Student: What is the target?

Tutor: Part of transducin-like enhancer protein 1, a transcriptional corepressor. The site spans strands, loops and a helical stretch near the start of the chain.

Student: The target sequence is MCQSEWMDFRSQYSSFVSLQTTPLWTGGLDNTVRSWDLREGRQLQQHDFTSQIFSLGYCPTGEWLAVGMESSNVEVLHVNKPDKYQLHLHESCVLSLKFAYCGKWFVSTGKDNLLNAWRTPYGASIFQSKESSSVLSCDISVDDKYIVTGSGDKKATVYEVIY

The starting binder, a nanobody, is QVQLQESGGGLVQAGGSLRLSCAASGNITSGYLMGWYRQAPGKEREFVAGILVEYTFYADSVKGRFTISRDNAKNTVYLQMNSLKPEDTAVYYCAAIDLRRGATYWGQGTQVTVSS

Here is the predicted structure of the unmutated complex.
Amino acid sequence: MCQSEWMDFRSQYSSFVSLQTTPLWTGGLDNTVRSWDLREGRQLQQHDFTSQIFSLGYCPTGEWLAVGMESSNVEVLHVNKPDKYQLHLHESCVLSLKFAYCGKWFVSTGKDNLLNAWRTPYGASIFQSKESSSVLSCDISVDDKYIVTGSGDKKATVYEVIY
Amino acid sequence: QVQLQESGGGLVQAGGSLRLSCAASGNITSGYLMGWYRQAPGKEREFVAGILVEYTFYADSVKGRFTISRDNAKNTVYLQMNSLKPEDTAVYYCAAIDLRRGATYWGQGTQVTVSS
């Protein structure tokens, strides 16, 4: 179900890469997350999963990668160590991931109409909101004060972060 | 398993432009990060530019001067090189990085020479 709705997009964009040039991180329909050394043009790491990778989020501190899966799971990986944490609050495909600029929390959105906010890296739940339609995308303001989402019903929703 | 053929290299004066082409024998529209690398005499090969779907990547030394692009119908990747400098002189290689298998395929290279 999720595959058919996103296959054209994911067949061309299944790897939501970090914008850092080294290492580059990719996730794919082959159920892997890989990192690459673009200077040498070679693979550095490979992480195998049991589900297709639909979204990636890279922590601005450089330590953590969040992986969103077609199976509804979110996994947070350390980029240099074997540490990883599995998070299970979504009920369908995880469509987008974004870390706060401070790196201390991140958000995920899904086809289950949910926005989830989590503490980095252990995934303690901070906040959950259910929107009226699938939440396709998200972003966080540079001051970490606002979260914006884009949904399948063509609405944008703004959340104010209150400490 | 992908074969790559570069073309478009040559001699050009500083400030000039060249367009390199990389024709692929296999379908490169998905699953590959396509890239340009270069190697000057006596130096290590270095990354120049890459394209993954709509995302582009550039080495700092070429940002604003070089543009990578792709024509999916022709299965070809291009490198538009503007404002060329003598330090851009090198053999330019096309690479296809298979993101699903972890393999990299290289072309034979095309010489670019920039005279002052």

How far can we trust the answers?

Tutor: All structures and outcomes are computed, and none is confirmed by experiment. Numbering is sequential along each chain, not by an antibody scheme.

Student: One variant combines Ser30His, Val53Glu, Ile97Arg and Gly102Arg. Ser30 has no steady contact, Val53 meets target Gln12, Ile97 rests on target Trp36 and Gly41, and Gly102 grazes target Arg34, Trp36 and Gln43. How would you characterise the binding outcome?

Tutor: Greatly impaired binding is predicted, with no reliable pose. Arginines beside the target's tryptophan and arginine may fit badly, but no single mutation can be blamed.

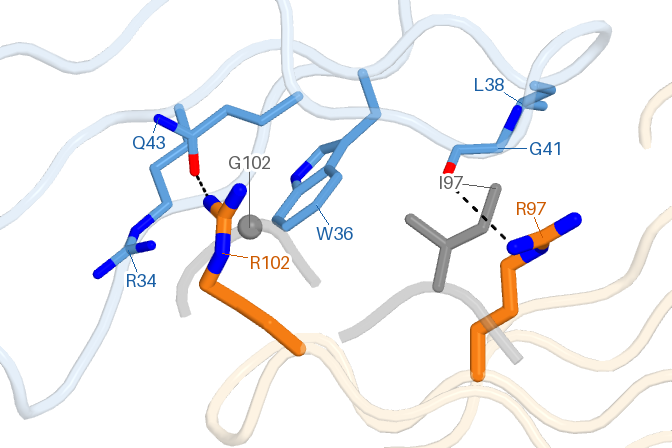
Ile97Arg and Gly102Arg near target Arg34, Trp36 and Gly41, with old side chains gray, new ones orange and target residues blue. In every panel, a dashed line is a polar contact in that particular model; the text counts only contacts that most of the models share.

Student: In CDR1, Leu33 lies against target Leu38. What does Leu33Phe do to the bound state?

Tutor: It is predicted to be stabilised, and this becomes the working design. Phe33 keeps Leu38, while the pose shifts to bring binder Phe47 onto target Arg39, and binder Leu99 and Arg100 onto target Phe9. The larger ring probably fills this hydrophobic spot better.

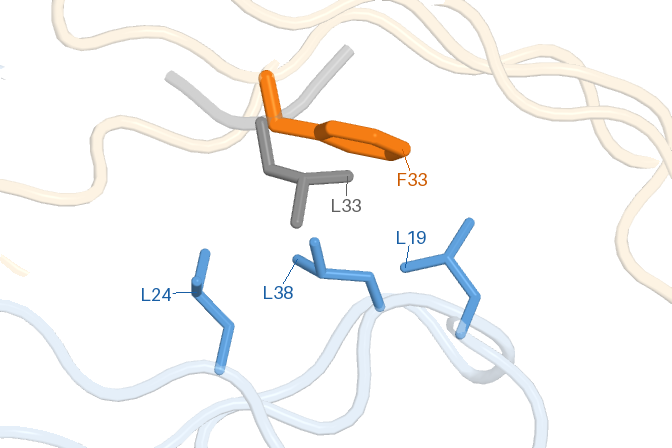
Leu33Phe beside target Leu19, Leu24 and Leu38.

Student: Gly102, in CDR3, only brushes target Arg34, Trp36 and Gln43. Tighter or looser binding after Gly102Val?

Tutor: Far looser in the prediction, and no pose is convincing. There may be no room for a branched side chain, or the loop may need glycine's backbone freedom.

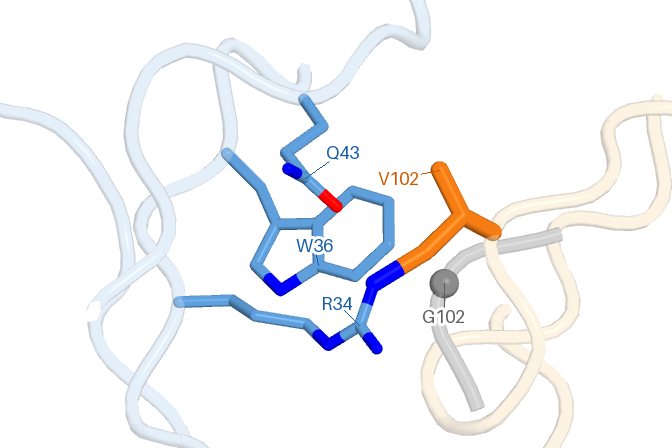
Gly102Val near target Arg34, Trp36 and Gln43.

Student: Take Thr29Ser, Phe33Leu, Ile97Leu and Arg100Ile. Thr29 has no steady contact, Phe33 covers target Leu38, and Ile97 target Trp36 and Gly41. Arg100 touches target Phe9 and Leu29, with backbone hydrogen bonds to Leu29 and Arg34. What is the outcome?

Tutor: Predicted binding is impaired. Leu33 and Leu97 keep their partners, but the pose moves, and Ile100 loses Phe9 and the bond to Leu29. Undoing Leu33Phe plausibly contributes.

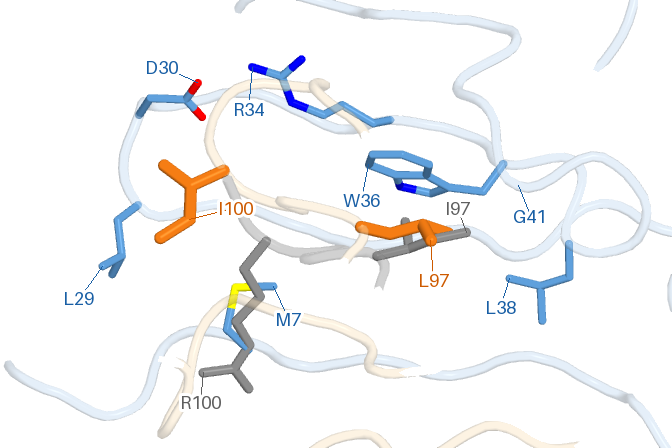
Arg100Ile and Ile97Leu near target Leu29, Asp30, Trp36 and Gly41.

Student: How do Thr29Asp, Ser30Arg and Val53Arg affect the bound state? Thr29 has no lasting partner, while Ser30 and Val53 skim target Phe9.

Tutor: The model has it stabilised, so all three join the working design. Asp29 still lacks a partner, Arg30 grazes target Trp6, and Arg53 target Ser4 and Met7. The benefit may be indirect: in CDR2, Leu52 now meets target Met7, and Tyr55 and Phe57 reach Phe9.

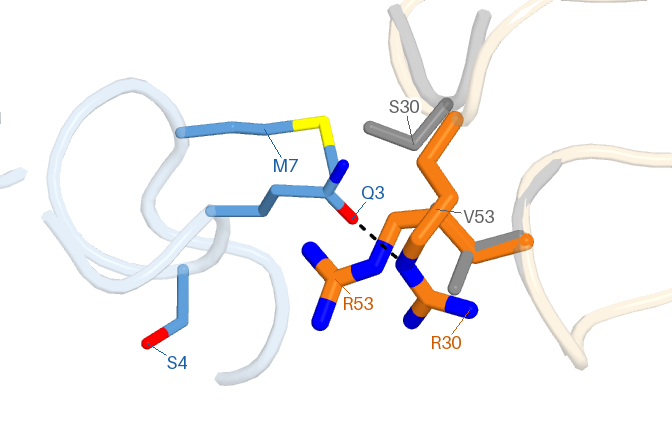
Val53Arg and Ser30Arg near target Gln3, Ser4 and Met7, with the old binder laid onto the new pose.

Student: Phe57 lies against target Phe9, Tyr13, Phe16 and Leu19. Tighter or looser after Phe57Leu?

Tutor: Looser, as modelled. The pose shifts, Leu57 touches target Gln20 instead, and binder Leu52 and Tyr55 slide onto Phe16. In this background, the ring seems to hold CDR2 in place.

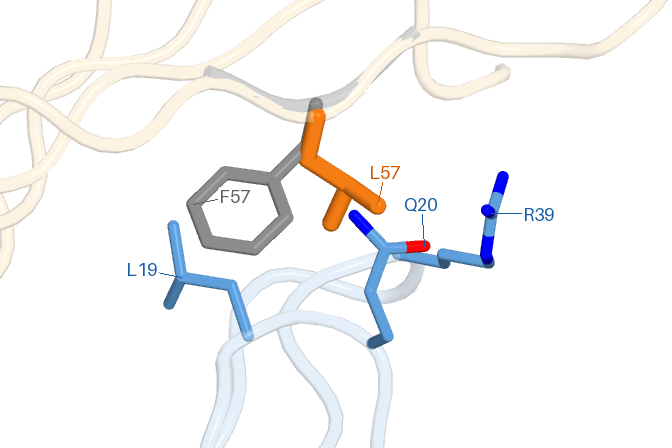
Phe57Leu near target Leu19, Gln20 and Arg39, with the old binder laid onto the new pose.

Student: Tyr55 rests on target Phe9. How would you characterise Tyr55Ser?

Tutor: Impaired binding is expected. Ser55 finds no steady partner, and binder Phe57 also leaves Phe9 as the pose moves. Serine is probably too short to replace contact between aromatic rings.

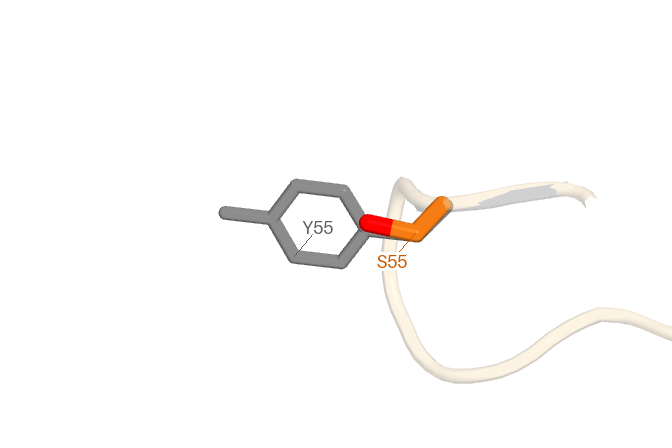
Tyr55Ser, with the old binder laid onto the new pose and no target residue close enough to draw.

Student: Suppose Tyr55Ser and Phe57Leu come with Ala103Gly. Both rings touch target Phe9, and Ala103 brushes target Trp36. What happens to the bound state?

Tutor: It is destabilised in the prediction. Ser55 lacks a partner, Leu57 keeps only target Leu19, and Gly103 still brushes Trp36. Removing both rings likely weakens the hold on the target's helical stretch.

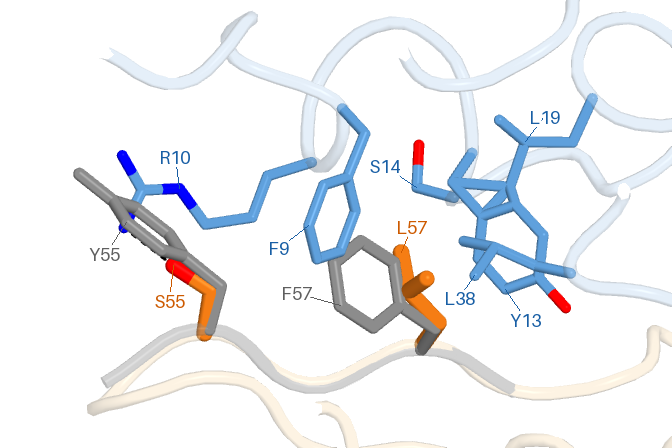
Phe57Leu and Tyr55Ser near target Phe9, Tyr13 and Leu19, with the old binder laid onto the new pose.

Student: Arg100 now touches target Trp6 and Leu29, hydrogen bonds to the backbone of target Gly27, and pairs its own backbone with Leu29's. Tighter or looser after Arg100Ile alone?

Tutor: The prediction is looser. The Leu29 contacts survive, but Trp6 and Gly27 are lost and the pose shifts. Isoleucine's side chain cannot donate a hydrogen bond, which may be part of the cost.

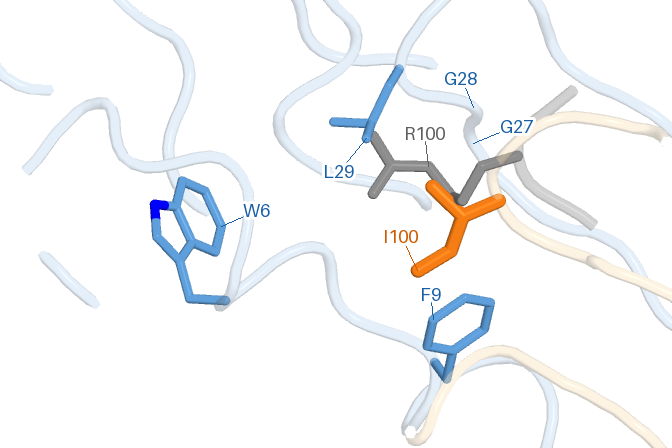
Arg100Ile near target Trp6, Gly27 and Leu29.

Student: Consider Arg53Pro, Ile97Val, Arg100Gly and Gly102Ala. Arg53 grazes target Ser4 and Met7, Ile97 covers target Trp36 and Gly41, Arg100 holds target Trp6, Gly27 and Leu29, and Gly102 skims target Arg34, Trp36 and Gln43. What is the outcome?

Tutor: Severely impaired binding is predicted. In a shifted pose, Pro53 meets target Tyr13, Val97 loses Gly41, Gly100 gives up arginine's contacts, and Ala102 presses on Arg34 and Trp36. Lost contacts and crowding could both contribute.

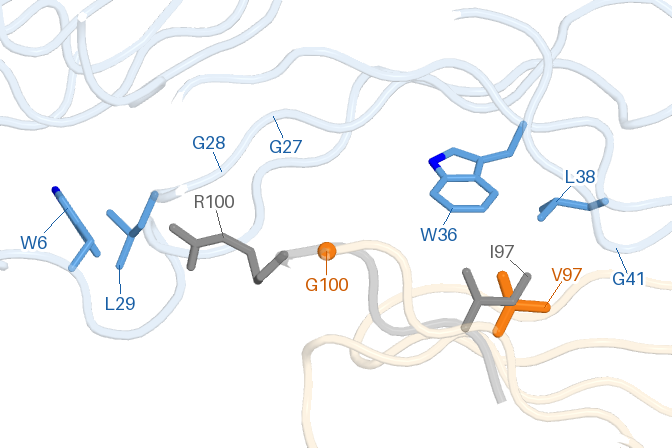
Arg100Gly and Ile97Val near target Trp6, Gly27, Leu29, Trp36 and Gly41.

Student: Leu99 nestles among target Trp6, Leu24, Thr26 and Trp36, its backbone hydrogen bonded to Thr26. How does Leu99Lys affect the bound state?

Tutor: It is predicted to be greatly destabilised, leaving no dependable pose. Burying a charge in this largely hydrophobic pocket is probably costly.

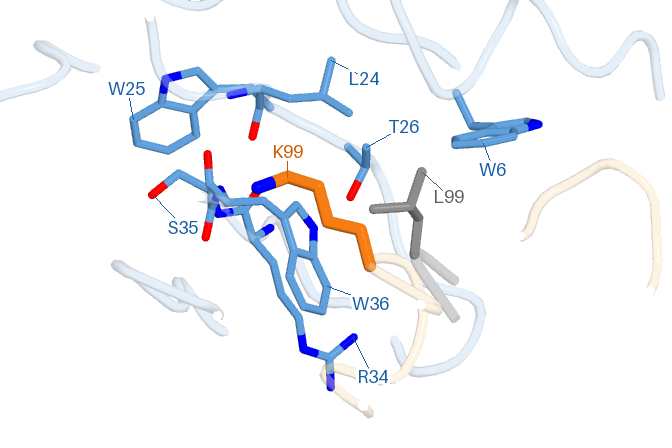
Leu99Lys among target Trp6, Leu24, Thr26 and Trp36, with the variant laid onto the earlier design's pose.

Student: Back to Arg100, against target Trp6, Gly27 and Leu29. Tighter or looser after Arg100Ser?

Tutor: Looser, by the model. Like isoleucine, serine keeps Leu29 but loses Trp6 and Gly27. Polarity alone seems insufficient without arginine's reach.

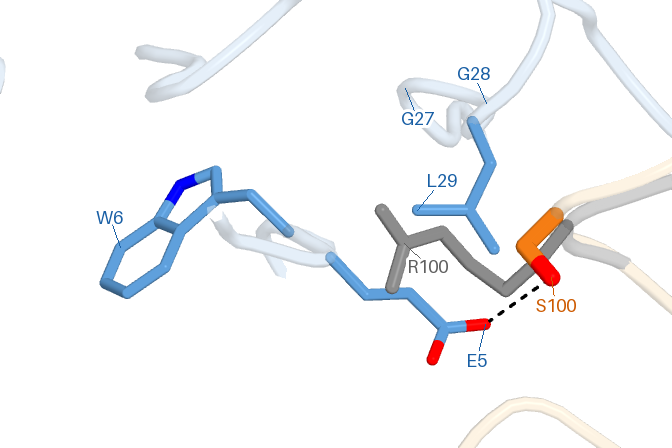
Arg100Ser near target Trp6, Gly27 and Leu29.

Student: What about Gly31Leu, Tyr55His and Arg100Trp? Gly31 grazes target Trp6, Tyr55 lies on target Phe9, and Arg100 has those same partners.

Tutor: Computed binding is impaired. Leu31 and Trp100 both reach Phe9, and Trp100 keeps the bonds to Gly27 and Leu29. However, His55 merely brushes target Arg10, and binder Phe57 leaves Phe9. The newcomers may displace CDR2, though their effects cannot be separated.

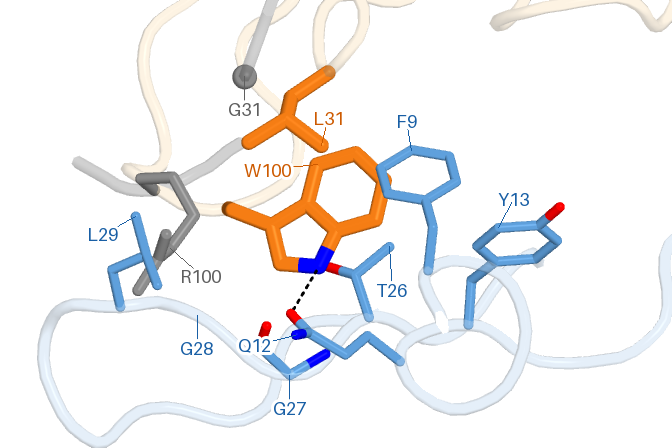
Arg100Trp and Gly31Leu near target Phe9, Gly27 and Leu29.

Student: Ile97 sits on target Trp36 and Gly41. What does Ile97Tyr do to the bound state?

Tutor: Strong destabilisation is predicted. Tyr97 adds target Leu38 and a hydrogen bond to Gly41's backbone, yet the pose shifts and CDR2 loses target Met7 and Phe9. The bulky ring likely levers the binder out of position.

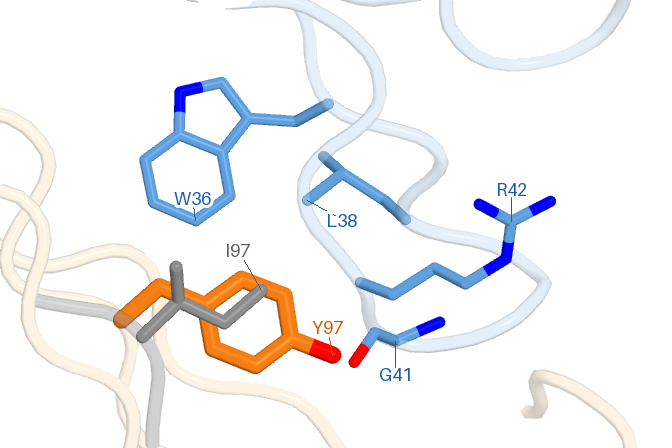
Ile97Tyr beside target Trp36, Leu38 and Gly41.

Student: Tighter or looser after Arg30Tyr, Arg53Leu and Leu99Tyr? Arg30 skims target Trp6, Arg53 target Ser4 and Met7, and Leu99 occupies the pocket by target Trp36.

Tutor: Much looser, the model predicts. Tyr30 and Leu53 land on target Phe9, which binder Tyr55 and Phe57 abandon. Tyr99 keeps target Thr26 and Trp36 but loses Trp6 and Leu24. It may be too large, though it is not varied alone.

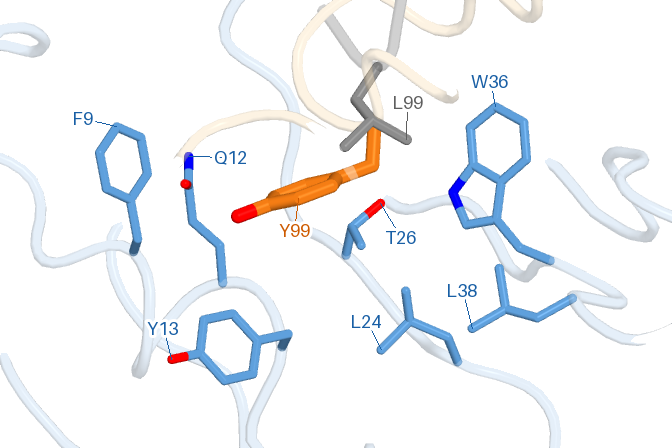
Leu99Tyr near target Leu24, Thr26 and Trp36.

Student: Take Tyr32Phe, Phe57Leu, Ile97Leu and Ala103Gly. Tyr32 has no steady contact, Phe57 spans target Phe9, Tyr13, Phe16 and Leu19, Ile97 covers target Trp36 and Gly41, and Ala103 grazes Trp36. How would you characterise the outcome?

Tutor: Improved binding is predicted, making this the working design. Leu57 keeps Phe16 and Leu19, and the other three positions keep their roles. Binder Arg101 gains a backbone hydrogen bond to target Arg34, and binder Trp106 reaches Gly41. Since Phe57Leu alone does worse, its companions probably compensate, perhaps by reseating CDR3.

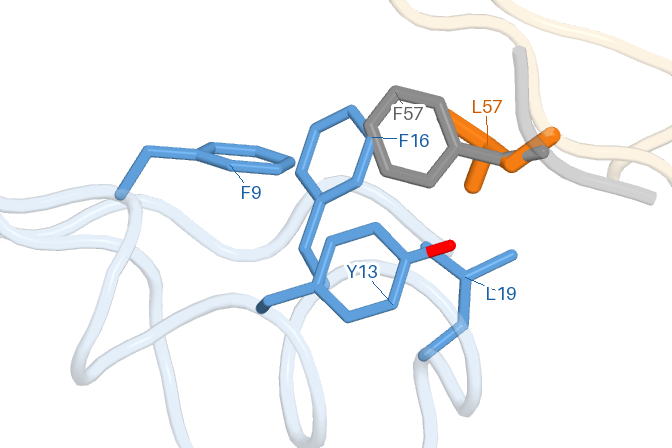
Phe57Leu beside target Phe9, Tyr13, Phe16 and Leu19.

Student: How does the bound state respond to Arg30Glu, Tyr55Phe, Leu97Val and Gly102Phe? Arg30 brushes target Trp6, Tyr55 touches target Phe9 and Phe16, Leu97 target Trp36 and Gly41, and Gly102 skims target Arg34, Trp36 and Gln43.

Tutor: It is heavily destabilised in the prediction. Glu30 has no steady partner, Phe55 loses Phe9, and Val97 keeps its contacts. Phe102 presses on Arg34 and Trp36, while the new Arg101 and Trp106 contacts vanish. Crowding at 102 is a suspect, since every variant replacing that glycine fares far worse.

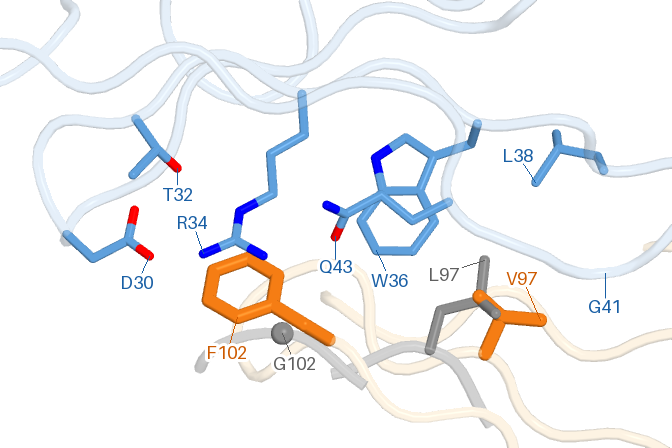
Leu97Val and Gly102Phe near target Arg34, Trp36 and Gly41.

Student: Which design is best overall?

Tutor: The one carrying Thr29Asp, Ser30Arg, Tyr32Phe, Leu33Phe, Val53Arg, Phe57Leu, Ile97Leu and Ala103Gly. It has a confident modelled interface and is predicted to bind far better than the start.

Its sequence is QVQLQESGGGLVQAGGSLRLSCAASGNIDRGFFMGWYRQAPGKEREFVAGILREYTLYADSVKGRFTISRDNAKNTVYLQMNSLKPEDTAVYYCAALDLRRGGTYWGQGTQVTVSS

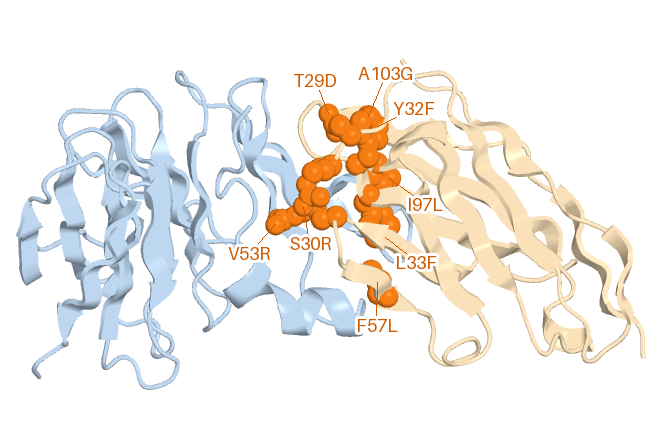
The whole final complex, with the target pale blue, the binder pale orange and side chains that differ from the start as orange spheres.

Student: So what does this target want from a binder?

Tutor: The predictions favor broad hydrophobic coverage. Binder Phe33 covers target Phe16 and Leu38, supported by framework Tyr37, hydrogen bonded to Leu38's backbone, and Phe47, against target Leu19 and Arg39. In CDR2, Leu52 and aromatic Tyr55 cover target Met7, Phe9 and Phe16 between them. Position 57 takes phenylalanine or, with suitable accompanying mutations, leucine.

In CDR3, they favor leucine or isoleucine at 97 and leucine at 99, both against target Trp36. Position 100 suits arginine, which reaches target Trp6 and Gly27, and 102 suits glycine. They disfavor charge at 99, a bulky ring at 97, shorter side chains at 55 or 100, and added local contacts that come at the expense of CDR2's hold.